# Side-chain swaps in a minibinder against a NIPSNAP domain-containing protein

The target was a NIPSNAP domain-containing protein from Bacteroidota.

Target sequence: MYLFVELWKPKQAWLDLSTAERAAYFEPLGPVIGGLVEQGLEIIGWSINDAVTDMRGDYTYIGAYRMPNLEFAETFEKMVRSVGWYDYFEQINARGPLMAPPDVLGHSIGL

Starting binder sequence: SVLSEEEIEEIIEELVEELEEIVEDLIEIKEVEGVEFVRKVASITIKHFKIKARRKLKKASDEELVDEVVEELVEEFEEVLEKFLS

Predicted starting complex, target first:
Amino acid sequence: MYLFVELWKPKQAWLDLSTAERAAYFEPLGPVIGGLVEQGLEIIGWSINDAVTDMRGDYTYIGAYRMPNLEFAETFEKMVRSVGWYDYFEQINARGPLMAPPDVLGHSIGL
Amino acid sequence: SVLSEEEIEEIIEELVEELEEIVEDLIEIKEVEGVEFVRKVASITIKHFKIKARRKLKKASDEELVDEVVEELVEEFEEVLEKFLS
């Protein structure tokens, strides 16, 4: 089981689109997301990043997922690239195997 | 403003290279997620590529030439995909 977090914000190319063009881009992504959920994607949640929070990352949107394994996560990344997402959005990803909190802290202690 | 023929050729070469990378990614997605899933992804990819290609080329020439070049690129893309997805 993998944890996957993506943070994104619009590029100028997205801002230059009309509202209708933006909606038309997102419309077919619904079925793609539905197909991923059928194959084991769990959407933990999506959110709009608060404008004020301590140590704020400079990204507008948050998506968090549980994924079955590394291969699924890598395929997800390829799909996102293939649909032209990075032409419209600047994004960072963070992912890794789900671990118990003591194992993560132990890793940090052992540096 | 109108781009030179050399600038148009450079844009076309970049678009072709992008198509090749996209095809490789779609083949890998098919191997993991299957044909029905990748067809949904590919339809979005093709639509987005047409929009990008038109925008890059419309500074280059009149709309008739742009439409012709984009149509040729898309037809080749679809032909390659159908061979892999069939």
């Amino acid at each position: 089981m993998y944890l996957f977090v993506e943070l994104w914000k619009p590029k100028q190319a997205w801002l230059d689109l009309s509202t209708a063009e933006r909606a038309a881009y997102f419309e077919p992504l619904g079925p793609v997301i539905g197909g991923l959920v059928e194959q084991g994607l769990e959407i933990i949640g999506w959110s709009i990043n608060d404008a004020v929070t301590d140590m704020r990352g400079d990204y507008t949107y948050i998506g968090a997922y549980r994924m079955p394994n590394l291969e699924f996560a890598e395929t997800f990344e390829k799909m996102v690239r293939s649909v032209g997402w990075y032409d419209y959005f600047e994004q960072i990803n963070a992912r890794g195997p789900l671990m118990a909190p003591p194992d993560v802290l132990g890793h940090s202690i052992g540096l | 403003s109108v781009l030179s023929e050399e600038e148009i050729e450079e844009i076309i070469e970049e678009l072709v290279e992008e198509l090749e990378e996209i095809v490789e990614d779609l083949i890998e997605i098919k191997e993991v997620e299957g044909v029905e899933f990748v067809r949904k992804v590919a339809s979005i990819t093709i639509k987005h590529f047409k929009i990008k290609a038109r925008r890059k080329l419309k500074k280059a020439s009149d709309e008739e030439l742009v439409d012709e070049v984009v149509e040729e690129l898309v037809e080749e893309f679809e032909e390659v995909l159908e061979k892999f997805l069939s």

Nothing was measured in the laboratory, and every structure and outcome was a computed prediction.

## Step 1. V32S

With V32S made, binding to the target was predicted to be comparable to that of the starting design. In helix 1, binder V32 had rested against target E71 and T75. Serine lost E71 but kept T75 and formed a hydrogen bond with it, which may have offset the lost packing. The swap was not kept.

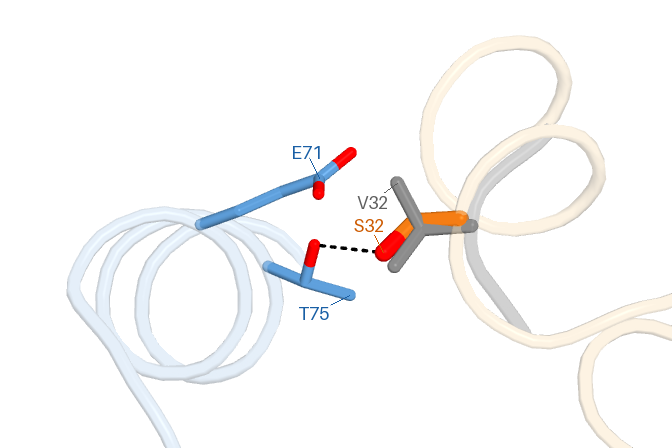
Binder swap V32S beside target E71 and T75, with the old side chain gray, the new one orange and target residues blue. Only one of the repeated predictions is pictured each time, with dashes for its possible hydrogen bonds; a bond that most other predictions lack is treated as absent in the text.

## Step 2. I29L

When I29L was present, the binder's modelled hold on the target loosened greatly. Binder I29, in helix 1, had fitted against target T75, K78 and M79, whereas the leucine variant could not be placed reliably. The two side chains are equal in size and similarly hydrophobic, so the position of the branch probably mattered. Isoleucine was retained.

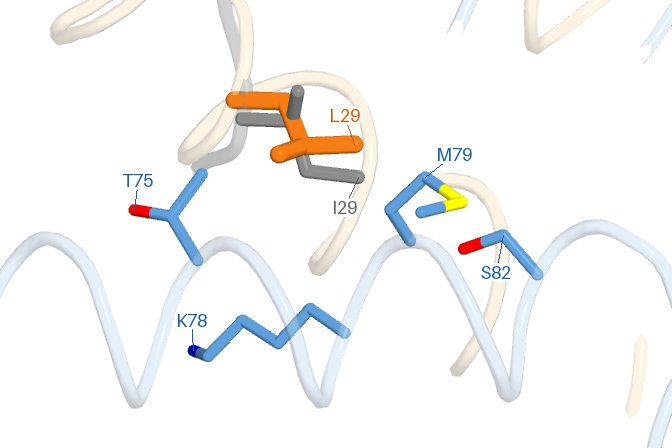
Binder swap I29L with target T75, K78, M79 and S82.

## Step 3. I44F

The binding prediction for I44F was a large gain. In helix 2, binder I44 had contacted target P28, L29 and V83. Phenylalanine kept all three and reached target Y25 and V32, suggesting that its ring fitted this hydrophobic patch better than isoleucine had.

Nearby, binder K47 gained contacts with target A24 and P28 and a salt bridge to target E27, while binder T45 stopped packing against target S82. The I44F variant became the best design so far.

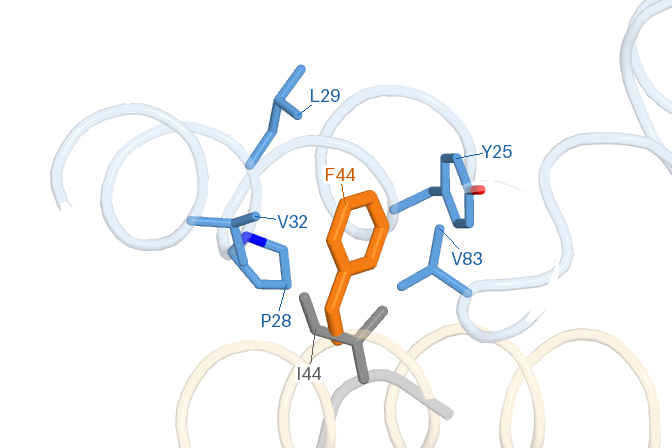
Binder swap I44F with target Y25, P28, L29, V32 and V83.

## Step 4. F44M and R55G

The computed affinity of the F44M and R55G variant came out far behind that of the best design so far. Methionine kept most of the ring's partners but lost target V32. Farther along helix 2, binder R55 had touched target L17, hydrogen-bonded to the backbone of target D16 and formed a salt bridge with target E21. Glycine, which also tends to destabilize helices, made no lasting contact. Either swap could have caused the loss, and neither was kept.

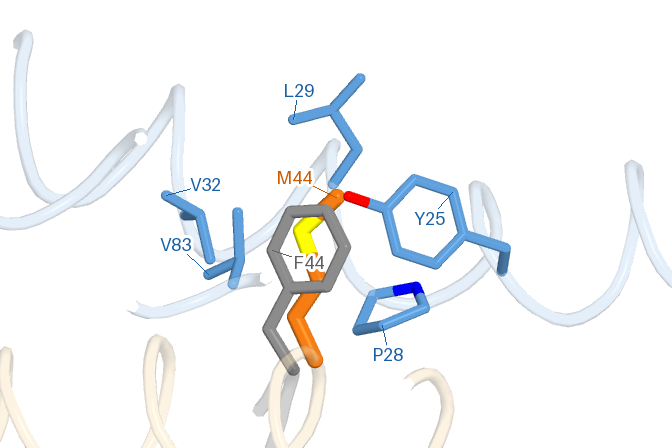
Binder swap F44M with target Y25, P28, L29, V32 and V83.

## Step 5. F37L and K47I

With F37L and K47I made in helix 2, binding was expected to be poorer. Binder F37 had covered target V32, G35 and L36, and leucine exchanged the first of these for target M79. Binder K47 had lain along target A24, Y25 and P28 and paired with target E27, but the uncharged isoleucine touched only the proline. The lost salt bridge was one plausible cost, although the swaps were not separated. Both were discarded.

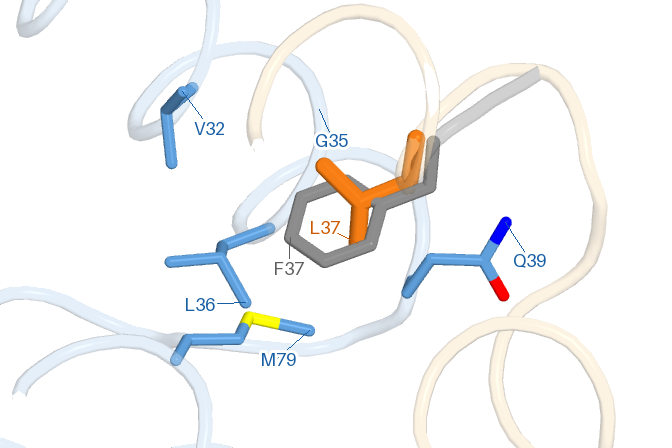
Binder swap F37L with target V32, G35, L36 and M79.

## Step 6. D25Y and V32H

With D25Y and V32H present in helix 1, the binder's predicted hold stayed about the same. Binder D25 had only grazed target K78, R81 and S82, and the larger tyrosine lay against all three. Histidine at binder position 32 gained a hydrogen bond to target E71 but lost target T75. The new contacts brought no evident net benefit, and the pair was not adopted.

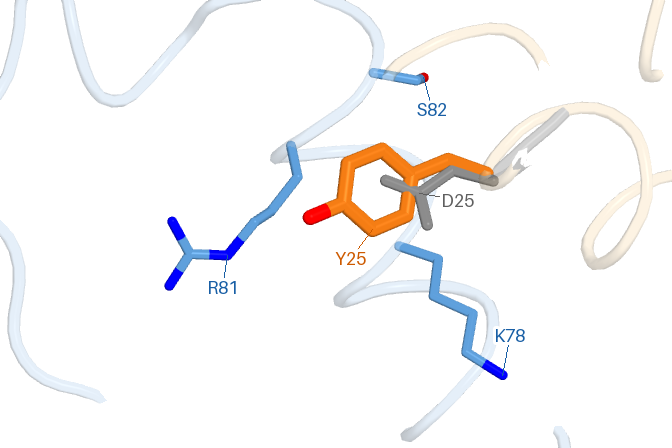
Binder swap D25Y with target K78, R81 and S82.

## Step 7. I22W and F37S

The computed binding call for I22W with F37S was a large loss. Binder I22, in helix 1, had touched target S82, while binder F37 had covered target V32, G35 and L36. No dependable arrangement emerged for the variant. Serine may have left that nonpolar surface uncovered, or the bulky tryptophan may have fitted poorly. Neither swap was carried forward.

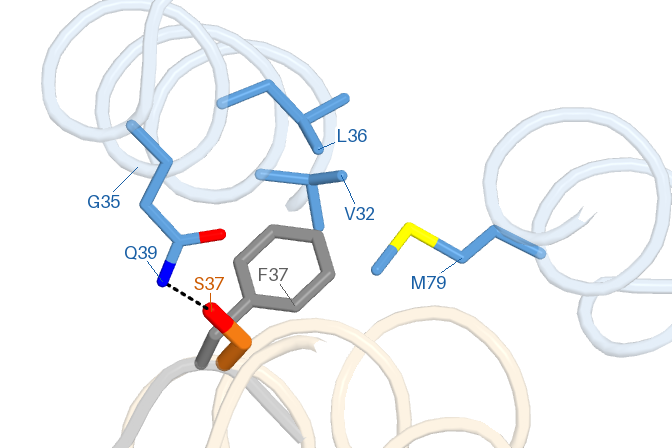
Binder swap F37S with target V32, G35, L36 and M79.

## Step 8. F44Y

The predicted affinity of the F44Y variant fell far behind that of the best design so far. Binder F44 had sat among target Y25, P28, L29, V32 and V83, and adding a single hydroxyl left the binder's placement uncertain. The patch probably lacked room or a hydrogen-bond partner for a polar group at the ring's tip. Phenylalanine stayed.

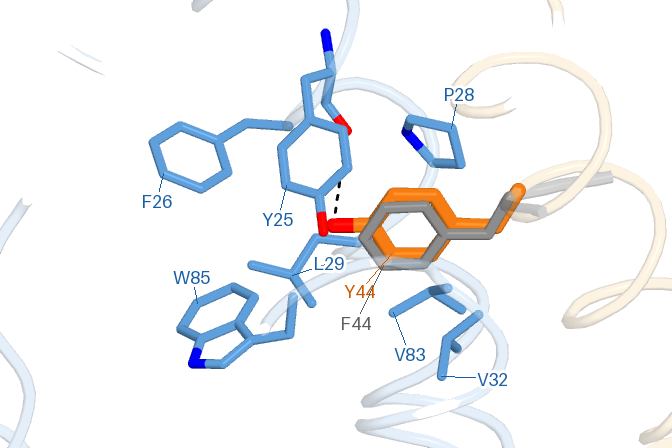
Binder swap F44Y with target Y25, F26, P28, L29, V32, V83 and W85.

## Step 9. L26F and F37Y

Once L26F and F37Y were made, binding was predicted to be much poorer. In helix 1, phenylalanine at binder position 26 pressed against target S82, which leucine had only brushed. Binder Y37 met target V32, G35 and L36, just as phenylalanine had. These contacts did not explain the loss, though a hydroxyl on that nonpolar surface may have been costly. Both swaps were dropped.

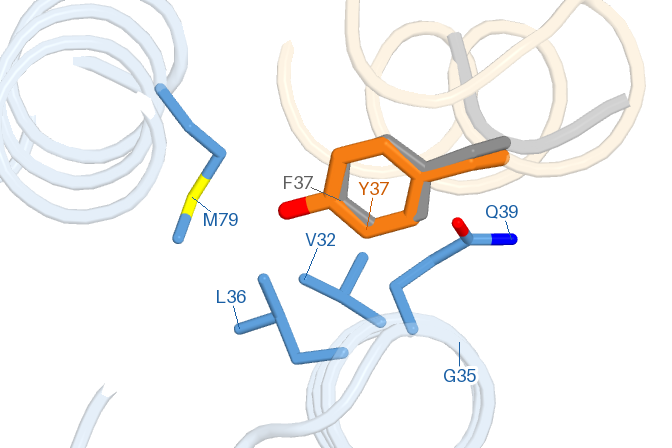
Binder swap F37Y with target V32, G35, L36 and M79.

## Step 10. D25Y and E28S

When D25Y and E28S were present, the modelled hold loosened sharply. The new tyrosine leaned on target K78 and R81, which aspartate had hardly reached. One helical turn away, binder S28 still touched target K78 but lacked the salt bridge made by glutamate. Because D25Y had been tolerated in step 6, the missing charge pair was the likelier cause, although E28S was not tested alone. Neither swap was kept.

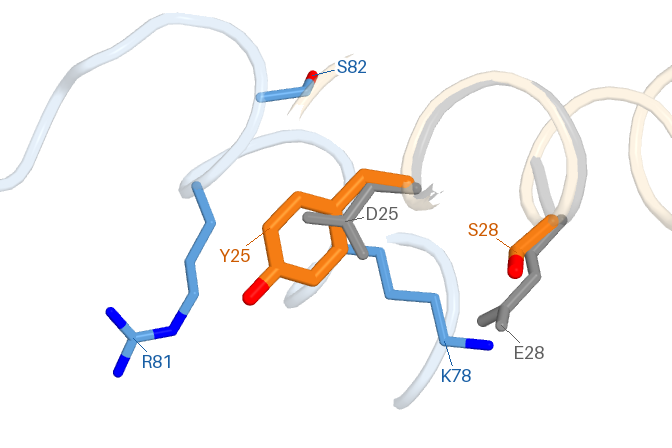
Binder swaps D25Y and E28S with target K78, R81 and S82.

## Step 11. F37Y and F44L

The binding prediction for F37Y with F44L was a large loss. Binder Y37 again preserved the contacts with target V32, G35 and L36. Leucine at binder position 44 lost target L29, and binder I51 lost its contact with target Y25. F37Y had now appeared in two strongly disfavored variants, which cast suspicion on it, but altered packing around the leucine could also have contributed. The pair was set aside.

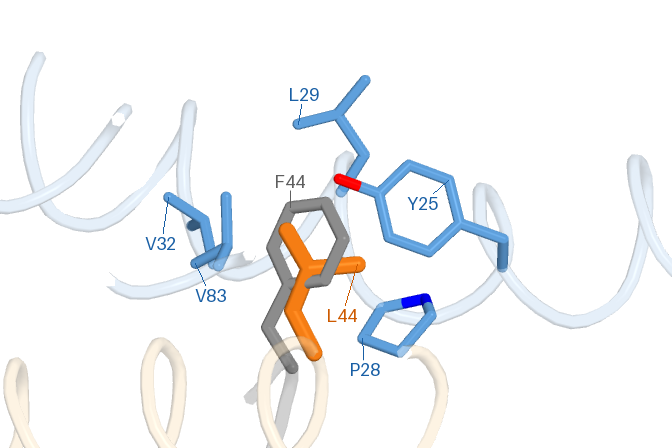
Binder swap F44L with target Y25, P28, L29, V32 and V83.

## Step 12. H48R and I51K

Set against the best design so far, the H48R and I51K variant came out far behind in computed affinity. In helix 2, binder H48 had nestled among target Y25, V83, G84, D87 and Y88, hydrogen-bonding to the last two. Binder I51 had touched target L17 and Y25. The variant gave no trustworthy complex, perhaps because long, positively charged side chains suited this partly nonpolar site poorly. Both swaps were rejected.

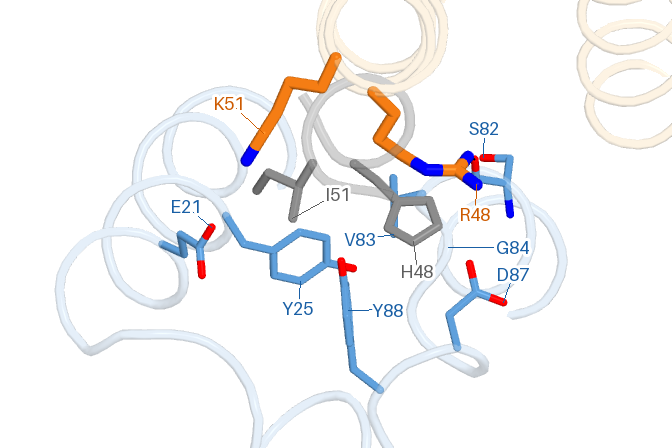
Binder swaps H48R and I51K with target E21, Y25, V83, G84, D87 and Y88.

## Step 13. D25L and E33M

With D25L and E33M made in helix 1, binding was predicted to be better. Binder L25 settled against target K78, R81 and S82, where aspartate had made only marginal contact. Binder M33 gave up glutamate's side-chain hydrogen bond to target Q39 but kept the backbone one. It still touched target Q39 and T75, and added target L36 and F72.

Both swaps replaced an acid with a hydrophobic side chain, so broader nonpolar packing was a reasonable explanation, although neither could be credited alone. Together with I44F, they formed the new best design so far.

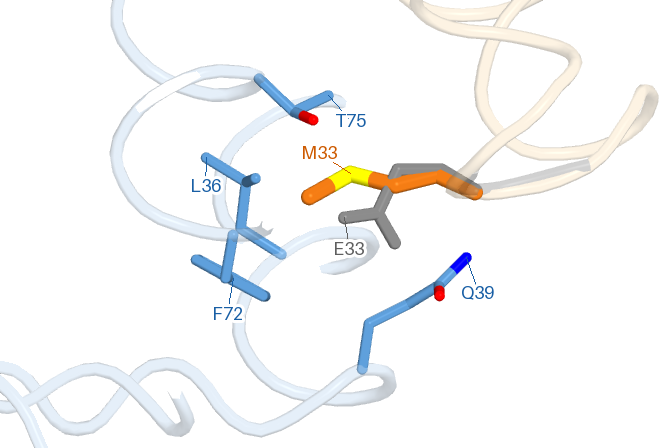
Binder swap E33M with target L36, Q39, F72 and T75.

## Step 14. I22S and I51V

With I22S and I51V present, the binder's expected hold was little changed. Serine at binder position 22 only skimmed target S82, against which isoleucine had rested. Valine at binder position 51 lost target Y25 and lightly touched target Y88. Two smaller side chains were thus tolerated, suggesting that the original contacts contributed little. The swaps were not carried forward.

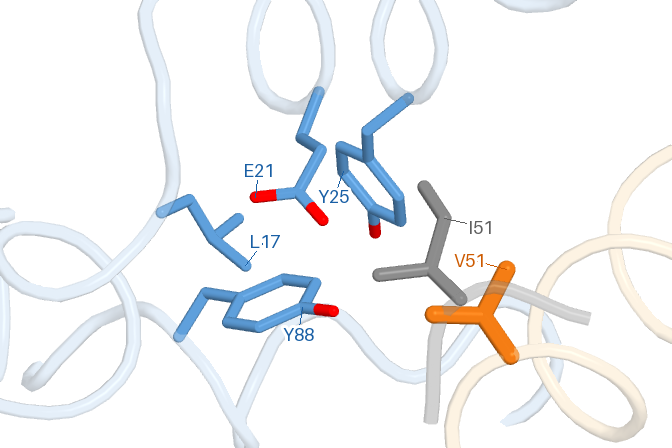
Binder swap I51V with target L17, E21, Y25 and Y88.

## Step 15. T45A and R55H

The computed binding call for T45A with R55H was essentially no change. In helix 2, alanine removed the hydrogen bond from binder T45 to the backbone of target S82. Binder H55 kept target L17, lost the bond to target D16, and replaced arginine's salt bridge to target E21 with packing and a hydrogen bond. Neither original side chain appeared indispensable, but both were retained.

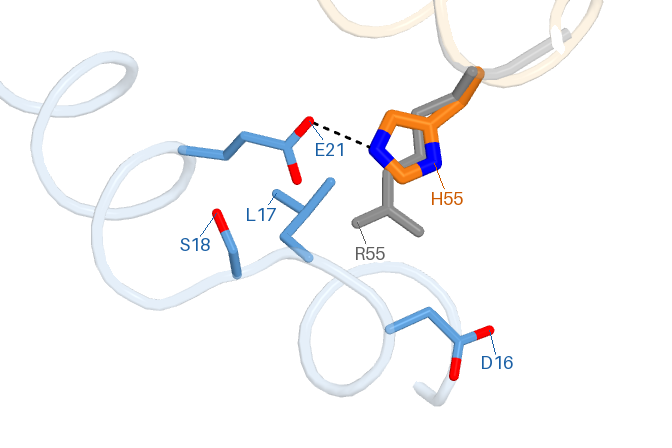
Binder swap R55H with target D16, L17, S18 and E21.

## Step 16. L26D and F44T

The predicted affinity of the L26D and F44T variant came out about even with that of the best design so far. Binder D26 turned leucine's faint contact with target S82 into a hydrogen bond. Binder T44 lost target V32 but kept the ring's other partners and hydrogen-bonded to the backbone of target P28, while binder K40 picked up target V32.

These new interactions may have compensated for the missing ring, which was evidently not essential in this setting. The pair was not adopted.

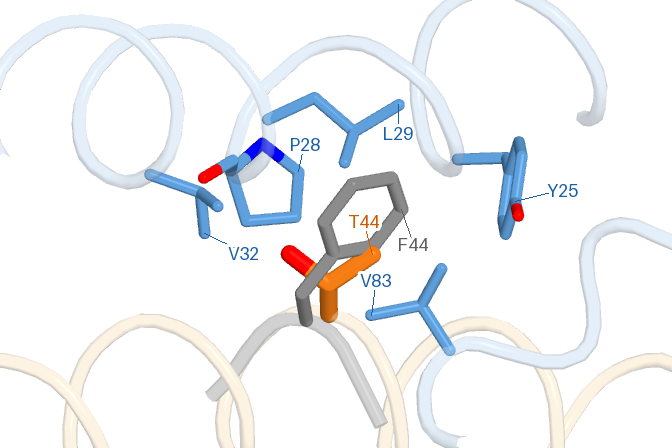
Binder swap F44T with target Y25, P28, L29, V32 and V83.

## Step 17. L25Q and E28Y

Once L25Q and E28Y were made, binding was expected to be poorer. Binder Q25 hydrogen-bonded to the backbone of target S82 but lost leucine's packing against target K78 and R81. Binder Y28 touched target T75 and K78 without replacing the salt bridge. As in step 10, removal of that charge pair accompanied a loss, though a second swap again clouded the cause. Neither was kept.

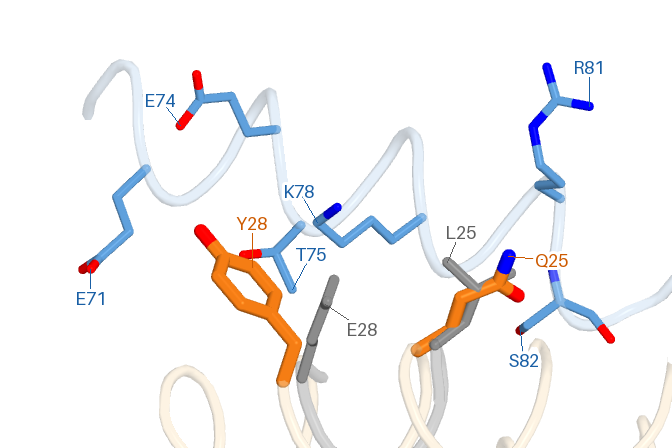
Binder swaps L25Q and E28Y with target T75, K78, R81 and S82.

## Step 18. I51V

With I51V as the only swap, the modelled hold remained about the same. Valine, one carbon shorter than isoleucine, again lost target Y25 and only grazed target Y88. This supported the inference from step 14 that the contact between binder I51 and target Y25 was dispensable. The best design so far stood.

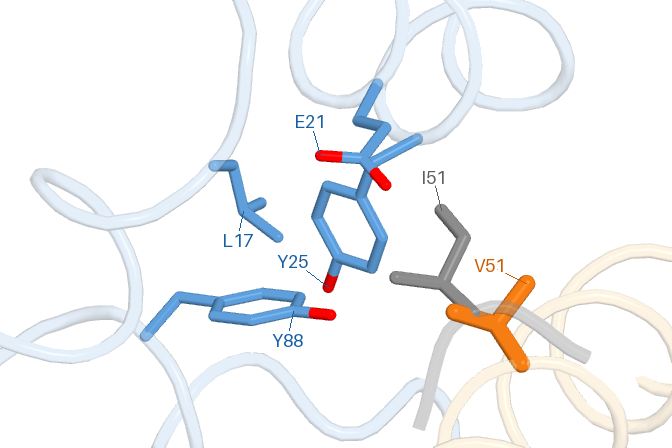
Binder swap I51V with target L17, E21, Y25 and Y88.

## Step 19. S1V

The binding prediction for S1V was no appreciable change. In the binder's N-terminal loop, neither serine nor valine made a persistent contact with the target, which probably explained the indifference. The swap was not kept.

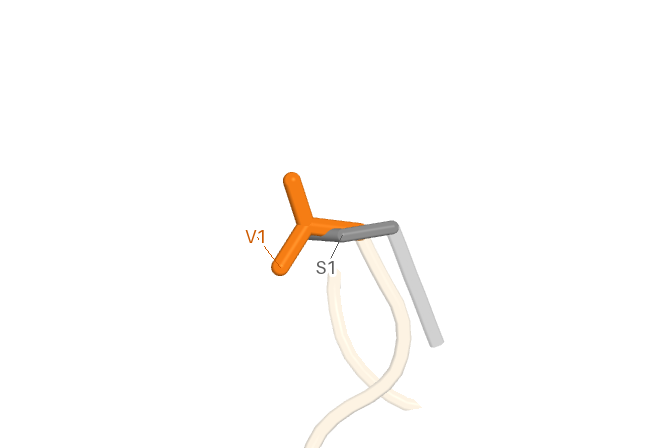
Binder swap S1V, with no target residue near enough to be drawn.

## The resulting design and the target's preferences

The best design overall came from step 13 and carried D25L, E33M and I44F. It was predicted to bind far better than the starting design, and its interface was modelled with confidence.

Final binder sequence: SVLSEEEIEEIIEELVEELEEIVELLIEIKEVMGVEFVRKVASFTIKHFKIKARRKLKKASDEELVDEVVEELVEEFEEVLEKFLS

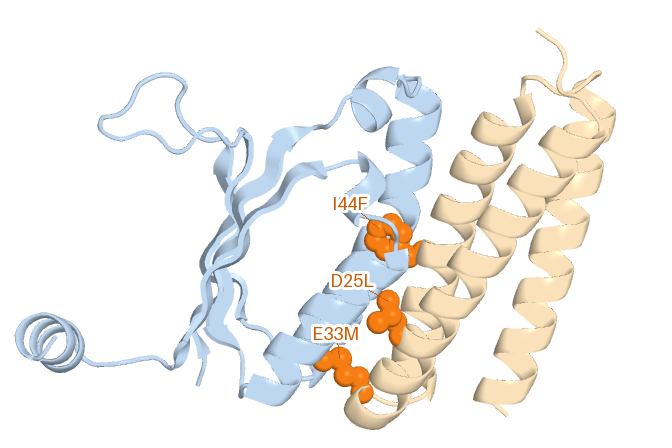
The whole final complex, with the target pale blue, the binder pale orange and the side chains changed by D25L, E33M and I44F as orange spheres.

In binder helix 2, the predictions favored phenylalanine at position 44, facing the hydrophobic patch of target Y25, P28, L29, V32 and V83. Tyrosine there was strongly disfavored, as were the pairs containing methionine or leucine, whereas threonine was tolerated alongside L26D. Paired swaps also supported keeping the nonpolar ring of binder F37 over target G35 and L36, the charge of binder K47 beside target E27, and the hydrogen bonds of binder H48 to target D87 and Y88.

In binder helix 1, the predictions favored isoleucine at position 29, against target T75, K78 and M79, and the hydrophobic combination of leucine at 25 and methionine at 33. Glutamate at binder position 28, paired with target K78, also appeared valuable. Binder positions 1, 22, 26, 32, 45, 51 and 55 each tolerated at least one replacement without a gain. On this evidence, the binder changes to avoid were leucine at 29, a ring hydroxyl at 44 and probably at 37, and, less certainly, removal of the charges at 28 and 47.